# A nanobody against a DUF488 domain-containing protein

Our target was a DUF488 domain-containing protein, with this sequence: MFLYTLQLAKYRWLSDTRAFLLDTTVKTGNPLFAPSWELVTGIKSKTLTEDEYTAGYYTLMRKSFVDHTPEWLALFSHPVVVLGCYCPAGNFCHRHLLTDILEKIAIQERFHFVRGGEITSKEQLDSLIEFWNKEFE

Our starting binder was a nanobody of 117 residues: QVQLVESGGGLVQPGGSLRLSCAASRSISSFIYIGWYRQAPGKERESVASHLRGGRANYADSVKGRFTISRDNAKNTVYLQMNSLKPEDTAVYYCTTVLYGSTSSSWGQGTQVTVSS

Here is the predicted structure of the unmutated complex.
Amino acid sequence: MFLYTLQLAKYRWLSDTRAFLLDTTVKTGNPLFAPSWELVTGIKSKTLTEDEYTAGYYTLMRKSFVDHTPEWLALFSHPVVVLGCYCPAGNFCHRHLLTDILEKIAIQERFHFVRGGEITSKEQLDSLIEFWNKEFE
Amino acid sequence: QVQLVESGGGLVQPGGSLRLSCAASRSISSFIYIGWYRQAPGKERESVASHLRGGRANYADSVKGRFTISRDNAKNTVYLQMNSLKPEDTAVYYCTTVLYGSTSSSWGQGTQVTVSS
């Protein structure tokens, strides 16, 4: 699996590509991978530090994985996955924490995994599409 | 592909025991994940017990200390031992697995467990 991150506002860039967009937001996303409202509220109101948010998100994701293991493992069936969240590129965001979790799972289960990084421009994406077409054809 | 067939369900009184079996069409030594799920009428399917490669067993809080997942590699069979059964354990029970080198899960058709009060 080649894994990337993207600011979700740019989701239309992925139209007609082989990329599987995973929306990780609380409101519209897949709840298996989304943070809780308590985590979102806490970080926004500064009643949680980034470290406390990280610990809370990992606890939430451990329970999600245990309760929904088949759905988590099914992500690795996609050759190209893009994690979407509304946070700007370079900012603290759970999509980067989820990347770390998926990498750990891939190492433990010996799945092919490549950390592709954040997609920040359409020009970068066009180069990635060319790369994906060569890699998977 | 693996085919899974559950058996051992039935009607039992509260406080009774049942052992569910999940017979596999392939060697269970190649499974990276084995899970037991249940679905009661009008409820969502929930994880009951699971075993990820590396010897870790996980249990729902509602069944901890009462249920035990196990396997017999020689018989290609996974088990769920259910003790001290309660009316709230009434459900269709499904086994599921993921093979080593696969990301696709396989599911059985399920077996009914009914605990009458």

The site to keep in mind was largely helical, covering much of the target from K63 to H78, together with Q108, E109 and F111. It mixed hydrophobic side chains with polar and charged ones.

Every structure and every verdict on binding here came from computation, not measurement. Residues were numbered sequentially along each chain, with no antibody numbering scheme. Each mutant was built on the best design so far, the baseline, and compared with it.

## 1. Y33→H

We began in the binder's CDR1 with Y33→H. The starting design had no reliable pose, so Y33 had no known partners. If this mutation were made, the prediction ran, binding would probably be compromised. The histidine mutant had no reliable pose either, leaving no contacts to explain the result, and Y33 stayed.

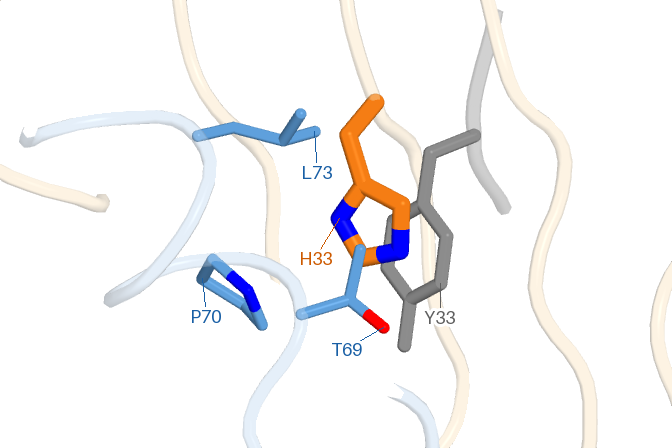
Y33→H is shown near target T69, P70 and L73, with the old side chain gray, the new one orange and target residues blue, as in all the close-ups. Each close-up shows one of several predicted models, with close polar atoms joined by dashes; the text goes by what most predictions agree on, which may be fewer bonds.

## 2. S105→R

Next came S105→R in CDR3, where the serine likewise had no assignable contacts. This mutant's predicted engagement with the target faded. It did not settle into a credible pose, so any cost of arginine's bulk or charge remained a guess. We kept the serine.

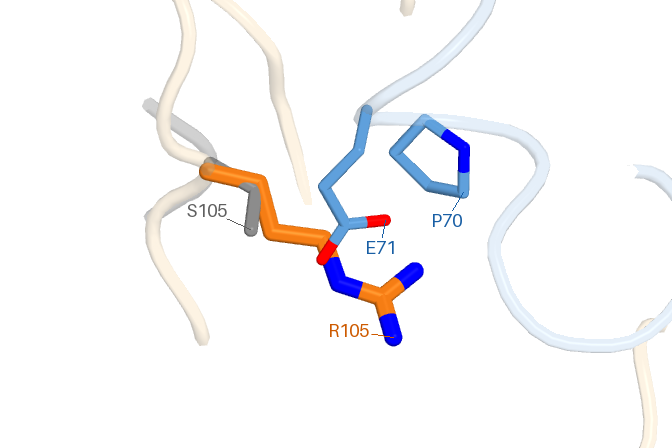
S105→R is shown near target P70 and E71, with the old binder laid onto the new pose.

## 3. Y33→N

Y33→N returned to the CDR1 tyrosine, still without known partners. Given this mutation, the model expected diminished binding, and again the pose was uncertain. Both smaller, more polar replacements had fared worse, hinting that tyrosine's broad ring was useful. The baseline stood.

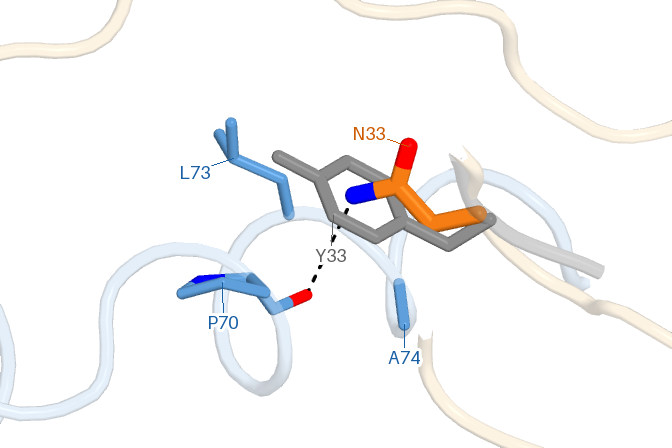
Y33→N is shown near target P70, L73 and A74, with the old binder laid onto the new pose.

## 4. L52→F

In CDR2, L52→F replaced a leucine whose contacts were also unknown. With phenylalanine, the binder was predicted to bind more avidly. A credible pose appeared, with F52 resting against the target's F65, T69, L73 and E109. The larger, flat ring probably covered this partly hydrophobic patch better than leucine could. This became the baseline.

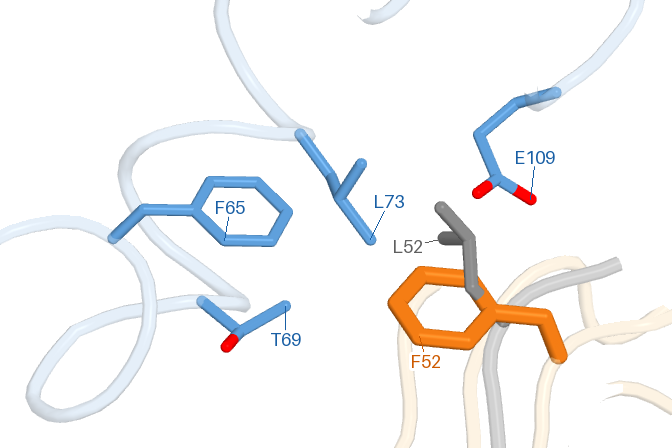
L52→F is shown near target F65, T69, L73 and E109, with the old binder laid onto the new pose.

## 5. S105→A

S105→A removed the hydroxyl from a CDR3 serine that now just grazed target P70. Assessed for binding, the mutant was predicted to hold far more strongly than the baseline.

A105 packed against P70. Elsewhere, the binder's framework residue Y37 gained packing on P70 and a hydrogen bond to the backbone of target T69, while binder R53 bonded to the backbone of target E109. A proline ring offers a hydroxyl no partner, so a methyl group plausibly let the surfaces close together. We carried A105 forward.

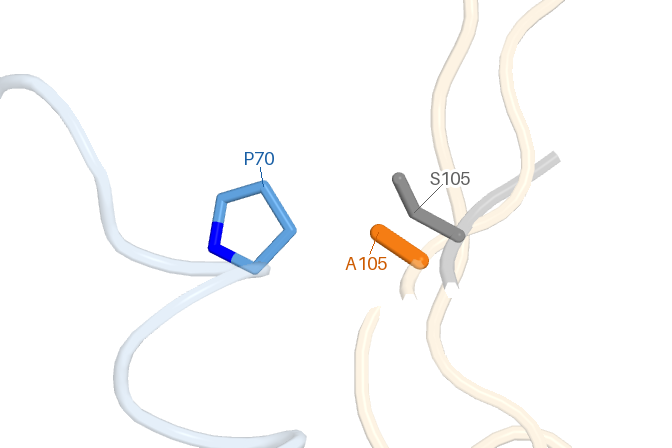
S105→A is shown beside target P70.

## 6. R56→G

The binder's R56, in CDR2, formed a salt bridge with target E109. When it came to R56→G, predicted binding got worse.

Glycine made no lasting contact, and the pose shifted. Binder R53 took up a salt bridge with E109, but binder Y33 lost its packing on target L73, and Y37 lost its hold on target V66 and D67. The original salt bridge seemed to help position the whole nanobody, so R56 stayed.

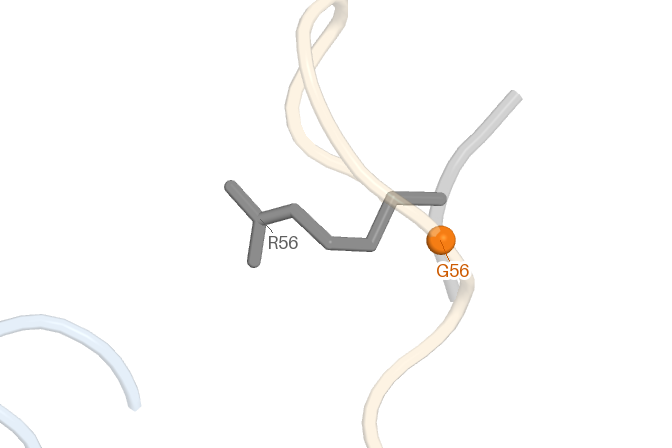
R56→G is shown with the old binder laid onto the new pose and no target residue close enough to draw.

## 7. R53→G + G54→S

Two CDR2 neighbors changed together in R53→G + G54→S. R53 had hydrogen-bonded to the backbone of target E109, while G54 had no stable partner. If both mutations were made, the model suggested, binding would probably be improved.

G53 made no steady contact, but S54 packed against E109 and hydrogen-bonded to it. Binder I32 reached target L73 as V98 left it, and binder T103 traded packing on target S77 for a backbone hydrogen bond to H78. A short hydroxyl suits a nearby carboxylate, and glycine may have eased the turn, but the credit could not be divided. Both entered the baseline.

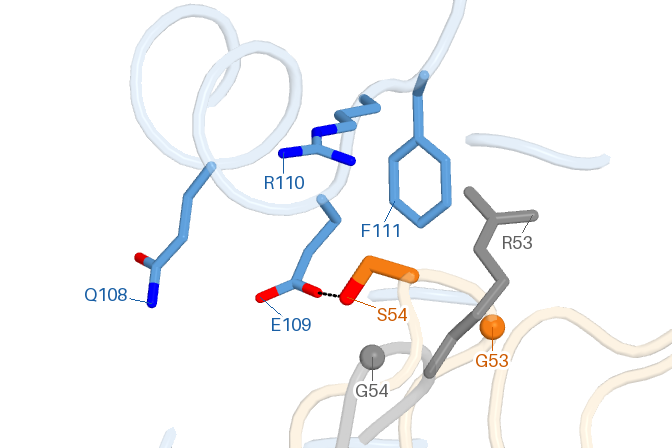
R53→G + G54→S is shown near target Q108, E109, R110 and F111.

## 8. A105→R

A105→R put a long, charged side chain where the CDR3 alanine had rested on target P70. Engagement with the target fell sharply in the prediction, and the binder no longer had a reliable pose. Arginine had now done worse than both serine and alanine here, suggesting a tight space best filled by something small and nonpolar. We retained A105.

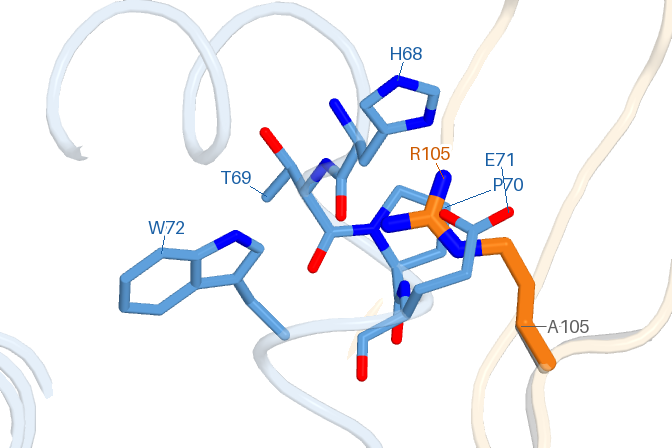
A105→R is shown near target H68, T69, P70, E71 and W72, with the mutant laid onto the earlier design's pose.

## 9. T103→N

In CDR3, T103→N altered a residue that held target H78 through a backbone hydrogen bond. Given asparagine, the model expected essentially unaltered binding. N103 kept that bond and also packed against H78. The position apparently accepted either modest polar side chain, and with no clear gain, T103 stayed.

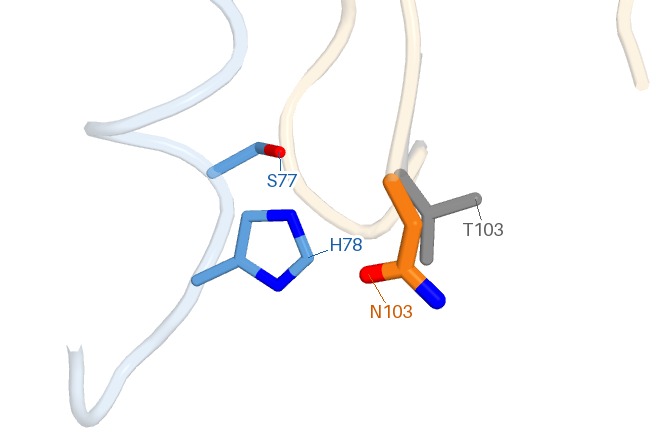
T103→N is shown beside target S77 and H78.

## 10. S104→T

Next door, S104→T added a methyl group to a serine that only brushed target A74. With it, the binder was expected to bind more avidly. T104 still only brushed A74, while binder T103 regained packing on target S77 and gave up its backbone bond to H78. The branched side chain may have reshaped CDR3, though the contacts offered no firm explanation. T104 joined the baseline.

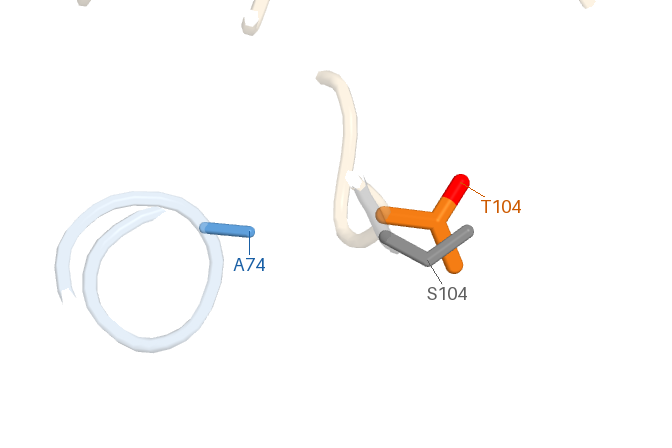
S104→T is shown beside target A74.

## 11. A57→I

Back in CDR2, A57→I enlarged a residue with no steady target contact. This mutant was computed to bind more strongly than the baseline. Isoleucine found no steady partner on the target either, so the contacts did not explain the gain. Perhaps it braced the loop next to R56. We carried it forward.

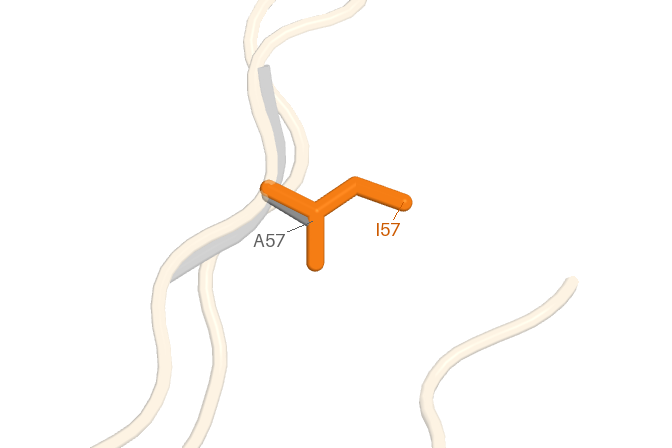
A57→I is shown with no target residue close enough to draw.

## 12. G101→R

The CDR3 glycine replaced in G101→R lay at the very edge of target S77. As for predicted binding, it stayed about where it was. Arginine also only skimmed S77, presumably leaving its bulk and charge in solvent. The baseline kept G101.

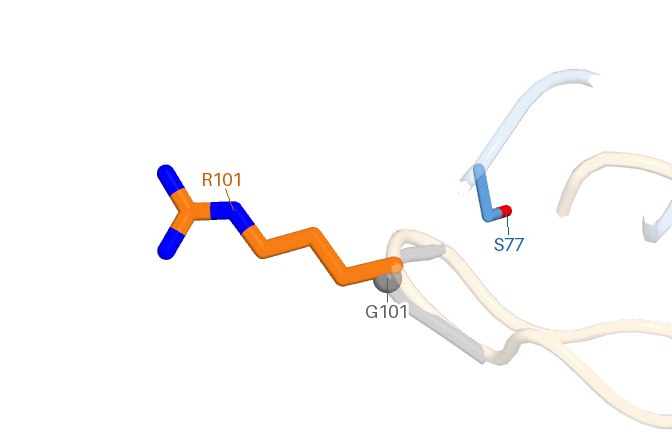
G101→R is shown beside target S77.

## 13. S54→K + L99→A

S54→K + L99→A spanned two loops. S54 in CDR2 had packed against target E109 and hydrogen-bonded to it, while L99 in CDR3 had no steady target contact. Were both made, binding would probably be severely compromised, according to the model.

Neither new residue held the target, even though lysine could in principle pair with E109. The pose shifted, binder I32 and Y33 both left target L73, and binder Y37 swapped its backbone partner from target V66 to D67. Losing the serine's bond may have mattered, but so may losing leucine's support within the binder. Neither mutation was kept.

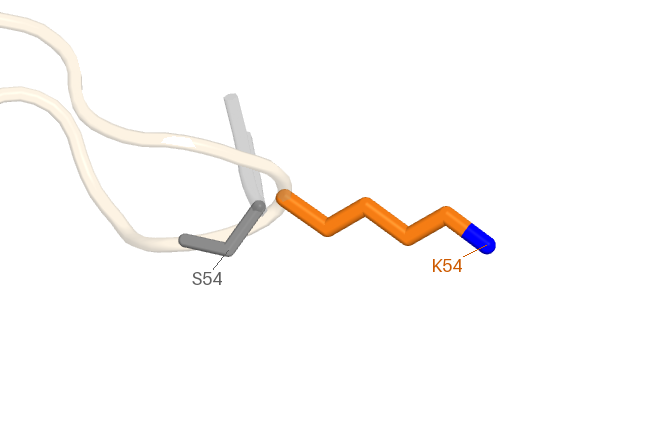
S54→K is shown with the old binder laid onto the new pose and no target residue close enough to draw.

## 14. F52→K

F52→K exchanged the CDR2 ring, then packed against target T69, L73 and E109, for a flexible, charged chain. The mutant's modelled engagement faded greatly.

K52 still touched L73 and E109, but lost T69 and formed no salt bridge. Binder Y37 also lost a hydrogen bond to T69, and binder S47 and T103 came away from target V66 and S77. Since phenylalanine had beaten both leucine and lysine, a broad aromatic face was probably what this patch favored. F52 stayed.

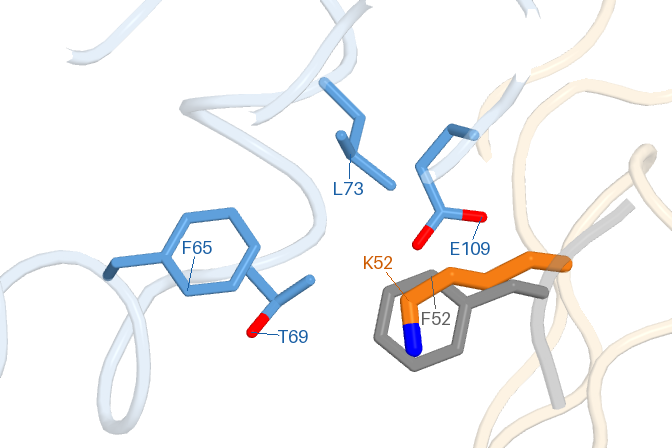
F52→K is shown near target F65, T69, L73 and E109.

## 15. T103→A

T103→A trimmed a CDR3 side chain that by now packed against target S77 and H78. Given this mutation, the model expected weaker binding. A103 made a backbone hydrogen bond to H78 but lost the packing, and farther off, binder E44 lost its salt bridge with target K63. Threonine and asparagine could both lie against the target, whereas alanine was probably too short. We kept T103.

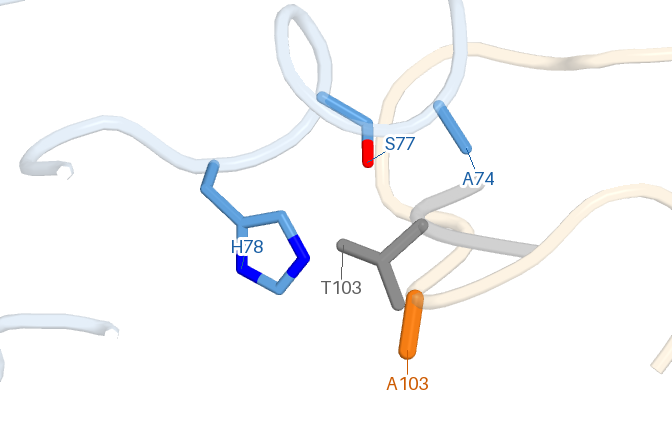
T103→A is shown near target A74, S77 and H78.

## 16. I32→Y + S54→I

In I32→Y + S54→I, the CDR1 isoleucine had packed against target L73 and F111, and the CDR2 serine had hydrogen-bonded to target E109. With this pair, the binder was predicted to bind far less avidly.

Y32 kept both packing partners and added a hydrogen bond to E109, but I54 made no steady contact. Binder Y37 lost a bond to target T69, and the salt bridge from binder E44 to target K63 disappeared. Isoleucine cannot replace a hydroxyl, and tyrosine may have crowded the interface, but neither could be blamed alone. The baseline stood.

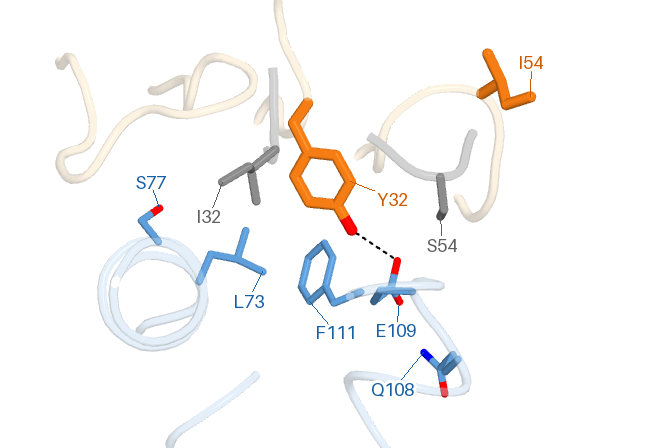
I32→Y + S54→I is shown near target L73, S77, Q108, E109 and F111.

## What this target wanted

The best design carried L52→F + R53→G + G54→S + A57→I + S104→T + S105→A. It had a confidently modelled interface and was predicted to bind far better than the start.

Its sequence was: QVQLVESGGGLVQPGGSLRLSCAASRSISSFIYIGWYRQAPGKERESVASHFGSGRINYADSVKGRFTISRDNAKNTVYLQMNSLKPEDTAVYYCTTVLYGSTTASWGQGTQVTVSS

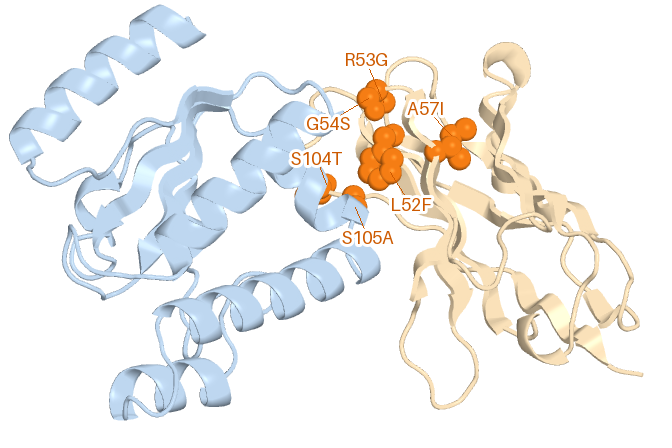
The final complex is shown with the target pale blue, the binder pale orange and the side chains that differ from the start as orange spheres.

The predictions favored close packing around the target's P70 and L73. Binder Y33, Y37, T96, V98, A105 and W107 gathered around P70, with a small nonpolar side chain preferred at 105. Binder I32, Y33 and F52 covered L73, with large aromatic rings preferred at 33 and 52.

Polar contacts surrounded that core. Target E109 was best served by arginine at binder position 56 and probably serine at 54, although 54 was never changed alone. Position 103 favored threonine or asparagine beside target S77 and H78. The framework contributed too, though it was never mutated: Y37 hydrogen-bonded to target V66 and T69, W107 to E71, and E44 paired with K63 despite lying near the like-charged D67. Binder I57 and T104 were favored for reasons the contacts left unclear.

The predictions argued against arginine at 105, lysine at 52, and smaller replacements for Y33, or stripping back R56 or T103. They also counseled caution over bulky side chains at 54, and gave no reward for adding positive charge merely because a target glutamate lay nearby.